Scientist: The target is barrier-to-autointegration factor A: MSSTSQKHRDFVAEPMGEKSVQCLAGIGEALGHRLEEKGFDKAYVVLGQFLVLKKDEELFKEWLKDICSANAKQSRDCYGCLKEWCDAFL

The starting nanobody, numbered sequentially like the target, is: QVQLQESGGGLVQPGGSLRLSCAASGFIEDISFMYWVRQAPEKGLEWVSTINDDGDTIYYKDSVKGRFTVSRDNAKNTLYLQMNSLKPEDAAQYYCAKIIFYFGSDRKYLVAFFYRGQGTQVTVSS

The two are predicted to dock like this:
Amino acid sequence: MSSTSQKHRDFVAEPMGEKSVQCLAGIGEALGHRLEEKGFDKAYVVLGQFLVLKKDEELFKEWLKDICSANAKQSRDCYGCLKEWCDAFL
Amino acid sequence: QVQLQESGGGLVQPGGSLRLSCAASGFIEDISFMYWVRQAPEKGLEWVSTINDDGDTIYYKDSVKGRFTVSRDNAKNTLYLQMNSLKPEDAAQYYCAKIIFYFGSDRKYLVAFFYRGQGTQVTVSS
Repeated sequence: MSSTSQKHRDFVAEPMGEKSVQCLAGIGEALGHRLEEKGFDKAYVVLGQFLVLKKDEELFKEWLKDICSANAKQSRDCYGCLKEWCDAFL
Repeated sequence: QVQLQESGGGLVQPGGSLRLSCAASGFIEDISFMYWVRQAPEKGLEWVSTINDDGDTIYYKDSVKGRFTVSRDNAKNTLYLQMNSLKPEDAAQYYCAKIIFYFGSDRKYLVAFFYRGQGTQVTVSS
């Protein structure tokens, strides 16, 4: 499916810089707070996890579920957002 | 360039302990994160721990919290993973990794460099 949210489109439209973790597609206020409590307060810190897991879709989604209880849709949206961002800027 | 080498793996019984070392060489950039990850046979990589860029704040996967402790010796550029109360599910190849983030002068541009060692094997068996 190629349907993407405005949040996803906004995030991948430019370099992430020091944007909040809540700017990532799929990461709303509840998930964002859980991530922030574990030190993942900036999108680039979550990018670090994505990279250390070799950008693997299943490994990243499994980690995201484990660390902040993301559901399947939230995990897919966050993965897709980071993947597309990396394709454009890395 | 940065090179990482893990050591200290081995065979232990359940309940035993091991201390892994990760020797880093090469230039260390200002903003970097270090990680412990592991991979069991027929499984994917699993995150274990993140050492924040301040070097003092360390985050652990919930299943290892209280049993594993990360420490550093900055003089030796060495990261340690003390593993206590080892369980069969902890058996894996353990890797240390480093990611260096570089931001442009306006903080809009970001480049990431990823480094990982060859790993060291931890086996837990009765």

Colleague: All structures and binding effects discussed here are computed predictions, not measurements.

Scientist: What do the binder substitutions T50P and Y59W in CDR2 and F101L in CDR3 do?

Colleague: That design is predicted to bind much more weakly. Originally, T50 hydrogen-bonds to target Q49, Y59 rests against target K38 and G39, and F101 against target Y44 and L47. Proline cannot supply threonine's hydrogen bond, but the variant has no reliable placement, so the cause stays open.

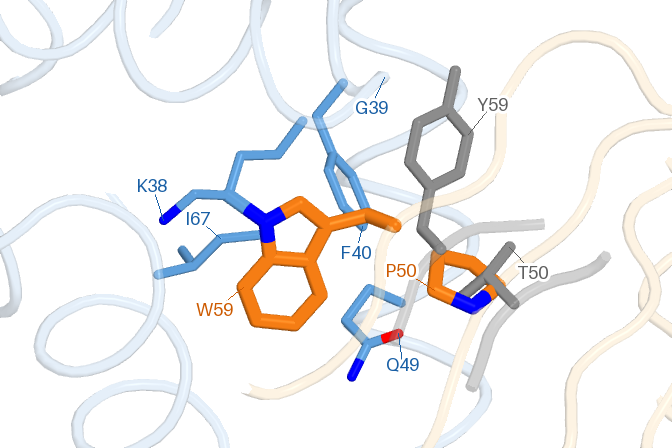
Y59W and T50P near target K38, G39 and Q49, with old side chains gray, new ones orange and target residues blue. In every panel, a dashed line is a polar contact in that particular model; only those that persist from model to model count as bonds in the text.

Scientist: What about K108L and A112I in CDR3?

Colleague: Binding is predicted to be far weaker. K108 only grazes the target's P15–G17 loop, and A112 its L51 and L90. Such light contacts don't explain the loss, and the new complex is too uncertain to interpret.

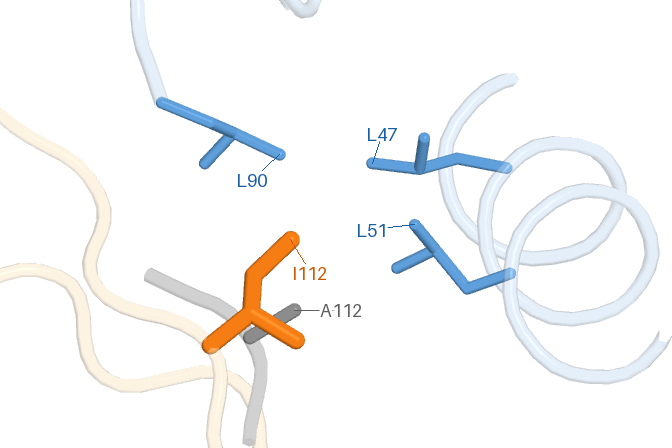
A112I beside target L47, L51 and L90.

Scientist: And F33Y and Y35E in CDR1, with K108M?

Colleague: This variant is predicted to bind more weakly, with no dependable pose. In the parent, F33 meets target Y44 and V45, and Y35 meets target Q49 and V52. A charge beside valine may be costly, though the trial doesn't isolate it.

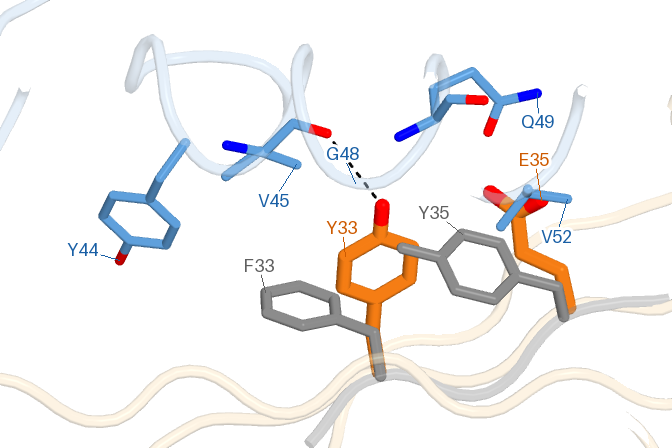
F33Y and Y35E near target Y44, V45, Q49 and V52.

Scientist: What does K108T do alone?

Colleague: Predicted binding is about the same, so the parent stays. Threonine still brushes target P15 and G17. Binder Y59 gains hydrogen bonds to the target backbone at K38 and G39, without evident benefit.

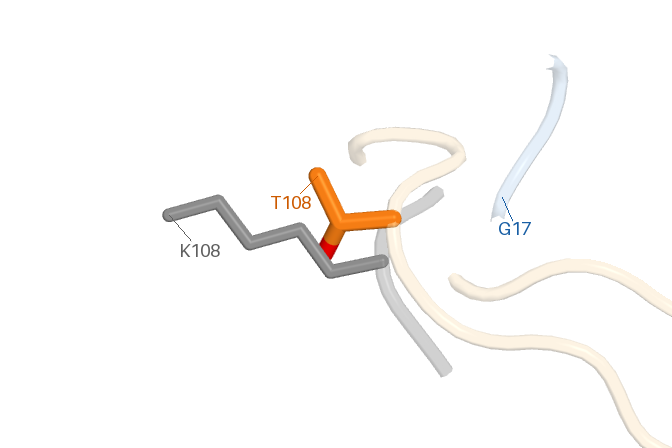
K108T beside target G17.

Scientist: How about Y35N with the CDR3 substitutions L110M and F114W?

Colleague: Together they are predicted to weaken binding greatly. The parent's L110 nestles against target M16 and W85, while its Y35 and F114 cover target V52. Reshaping these largely nonpolar contacts may spoil the fit, but the new geometry is unresolved.

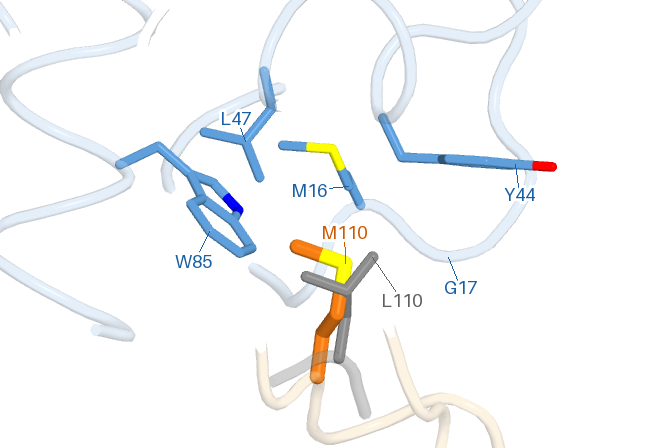
L110M near target M16, Y44 and W85.

Scientist: And I99V in CDR3?

Colleague: It is predicted to bind more tightly and becomes the parent. Isoleucine touches G48, L51 and V52 on a target helix; valine, one carbon smaller, keeps only G48. Perhaps less bulk lets the binder sit more comfortably against that helix.

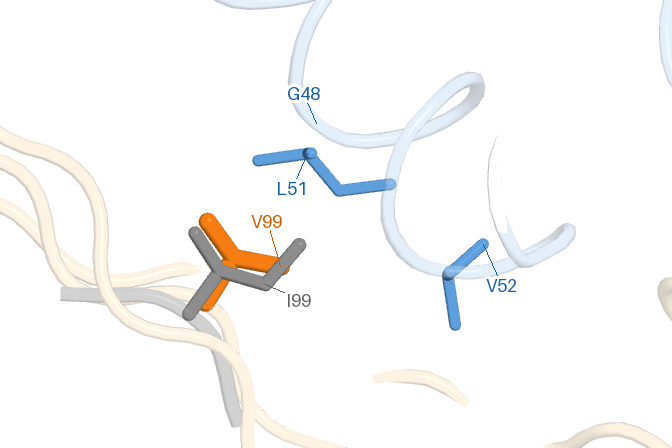
I99V against target G48, L51 and V52.

Scientist: What follows from F103Y and F114P, both in CDR3?

Colleague: Much weaker predicted binding, without a trustworthy pose. The parent's F103 lies against target G17 and Y44, and its F114 against target L51 and V52. Proline could distort the loop, although tyrosine's added hydroxyl may also matter.

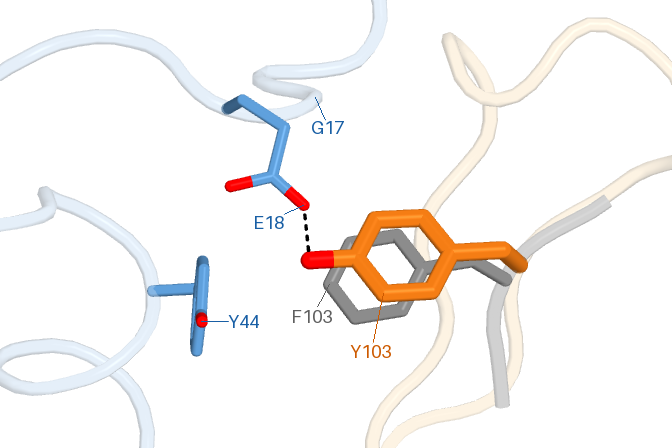
F103Y near target G17, E18 and Y44.

Scientist: Suppose F33I comes with T57L in CDR2 and V111T in CDR3?

Colleague: That combination is predicted to bind more tightly, and all three carry forward. T57 has no lasting contact, whereas leucine reaches target G39 and F40, plausibly burying nonpolar surface. I33 keeps target V45, while binder I31 takes over target Y44. T111 just grazes target L90, and binder Y35 gains a hydrogen bond to target G48's backbone. No single substitution can take the credit.

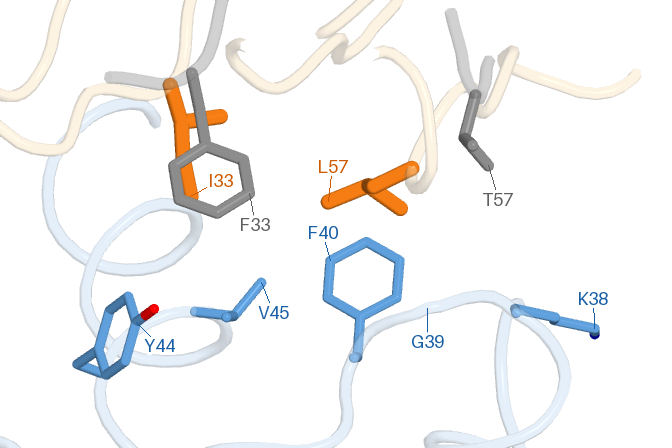
F33I and T57L near target G39, F40, Y44 and V45.

Scientist: What about Y59I, F103H and L110I?

Colleague: The design is predicted to bind more weakly. Binder position 59 loses its hydrogen bond to target K38 and its contact with target I67. H103 hydrogen-bonds to target E18 but leaves target G17 and Y44. Although I110 adds target Y44 and W85, that may not repay losing the larger aromatic side chains.

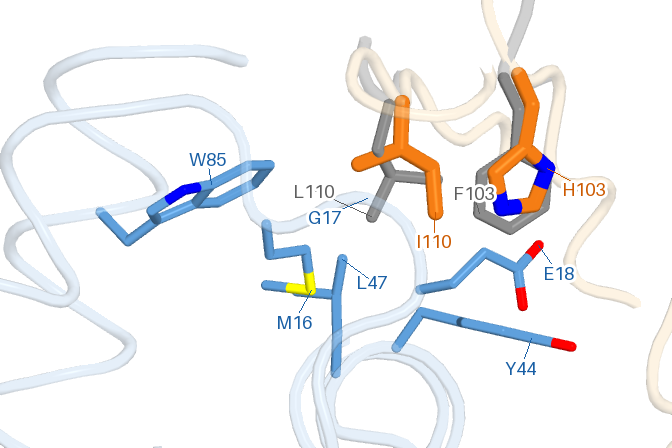
L110I and F103H near target M16, E18, Y44 and W85.

Scientist: And L57R with S105E in CDR3?

Colleague: Predicted binding is weaker than the parent's. Arginine merely skims target G39, giving up leucine's packing there and on target F40. Binder position 105 has no stable contact either way, so the lost packing is the likelier explanation.

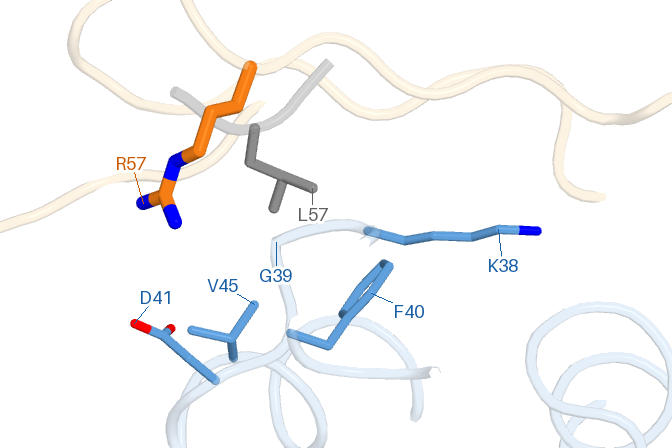
L57R near target K38, G39 and F40.

Scientist: How does K108T fare alongside F114L?

Colleague: This version is predicted to bind more tightly and replaces the parent. T108 forms a backbone-to-backbone hydrogen bond with target G17, and L114 retains target V52, a natural partner for leucine. K108T's neutral result alone points toward F114L, but that trial has a different parent.

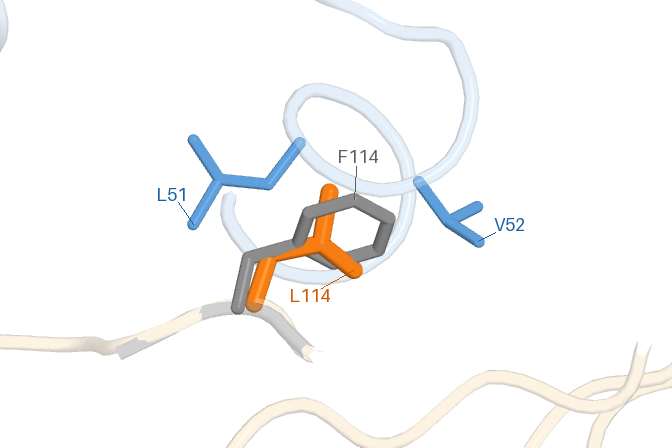
F114L beside target L51 and V52.

Scientist: What does L57N do?

Colleague: It is predicted to bind far more weakly. Asparagine abandons target G39 and F40 and only brushes target E37, while binder Y35 loses its bond to target G48. A short polar side chain seems a poor replacement for leucine's hydrophobic surface.

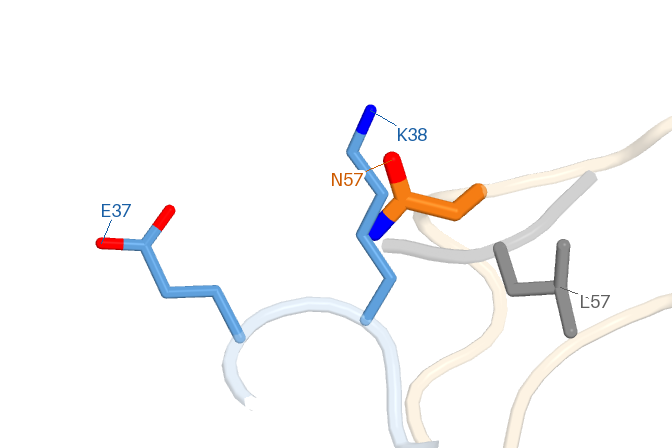
L57N near target E37 and K38, with the old binder overlaid on the new pose.

Scientist: And L114P by itself?

Colleague: Predicted binding weakens sharply. Proline touches target L51 instead of V52, and the binder shifts, pulling its I31 off target Y44 and its L57 off target G39 and F40. Proline's constrained backbone may therefore disturb distant contacts.

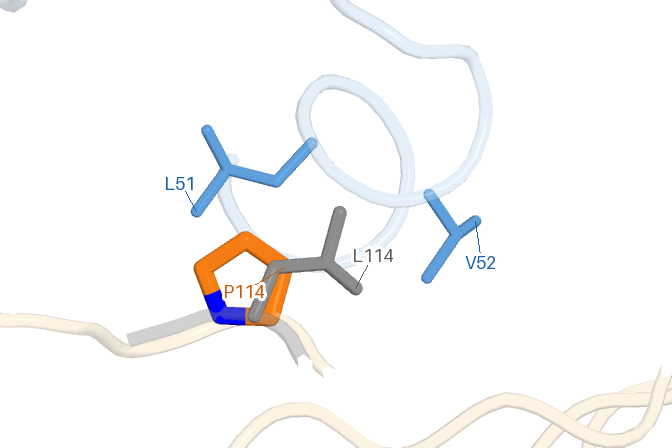
L114P beside target L51 and V52.

Scientist: What about I31L in CDR1 with R107Q in CDR3?

Colleague: The variant is predicted to bind much more weakly and cannot be placed with confidence. In the parent, I31 contacts target Y44, and R107 forms a salt bridge with target E18. Neutral glutamine cannot replace that charge pairing, though leucine's different branching could also contribute.

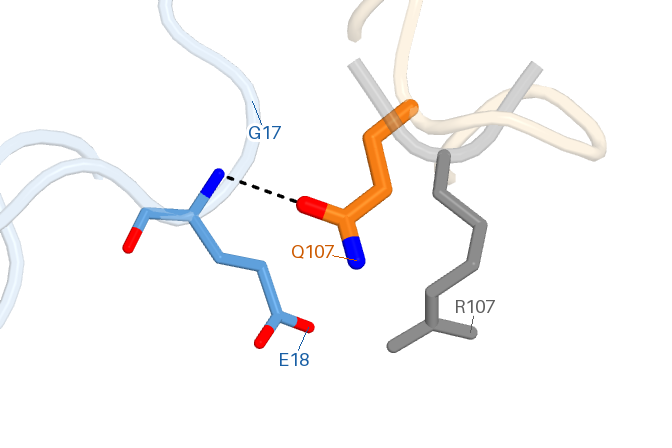
R107Q near target G17 and E18.

Scientist: How do D56T and L57Y in CDR2 fare?

Colleague: With both, the nanobody is predicted to bind more tightly, making it the parent. The pose changes: Y57 trades target G39 and F40 for K38 and I67, and hydrogen-bonds to target W63 and D66. A ring bearing a hydroxyl plausibly suits this mixed surface. Binder I33 now covers target F40, though binder I31 leaves target Y44. Position 56 has no persistent contact before or after, but removing its charge could matter.

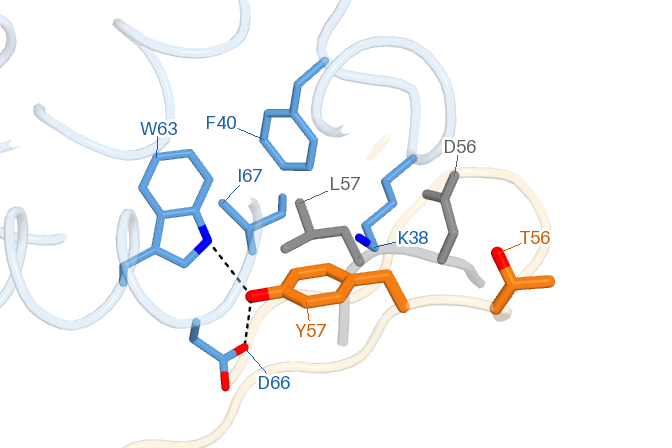
L57Y and D56T near target K38, W63, D66 and I67, with the old binder overlaid on the new pose.

Scientist: And M34D in CDR1 with T108K?

Colleague: That design is predicted to bind more weakly, so the parent stays. K108 makes the backbone bond to target G17, showing that it doesn't require threonine. However, the binder moves, and its I33, L45 and W47 lose target F40, K54 and V52, respectively. Position 34 never steadily engages the target; it usually faces a nanobody's core, where aspartate could be disruptive.

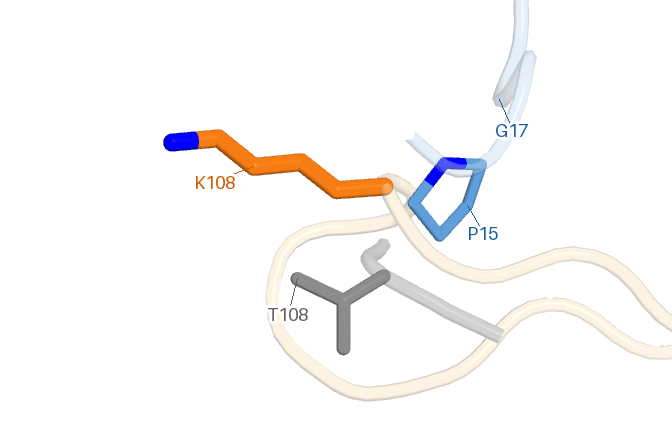
T108K beside target P15 and G17.

Scientist: Which design is best overall?

Colleague: The one carrying F33I, D56T, T57Y, I99V, K108T, V111T and F114L. It has a confidently modelled interface and is predicted to bind far more tightly than the start: QVQLQESGGGLVQPGGSLRLSCAASGFIEDISIMYWVRQAPEKGLEWVSTINDDGTYIYYKDSVKGRFTVSRDNAKNTLYLQMNSLKPEDAAQYYCAKVIFYFGSDRTYLTAFLYRGQGTQVTVSS

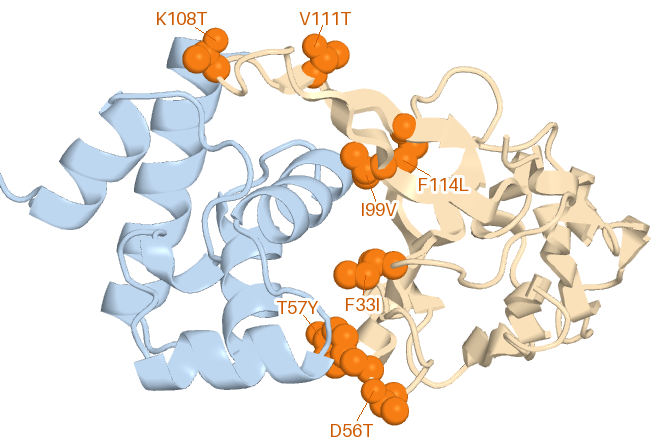
The final complex, with the target pale blue, the binder pale orange and side chains differing from the start as orange spheres.

Scientist: So what does this target want from a binder?

Colleague: The predictions favor well-fitted hydrophobic contacts with a few polar anchors. Binder Y35, W47, V99 and F101 cover the target's helical stretch from Y44 to L53, with valine preferred over isoleucine at 99. Binder I33 meets target F40, F103 lies against target G17, E18 and Y44, and L110 meets target W85. Binder T50 and N52 hydrogen-bond to target Q49 and the backbone of target K38, respectively.

At binder position 57, the favored designs carry leucine or, better still, tyrosine, which joins binder Y59 against target W63 and D66. The clearest things to avoid are asparagine at 57 and proline at 114, each unfavorable on its own. More tentatively, since the evidence comes from combined substitutions, the predictions favor keeping binder R107 and avoiding arginine at 57 or acidic side chains at 34 and 35.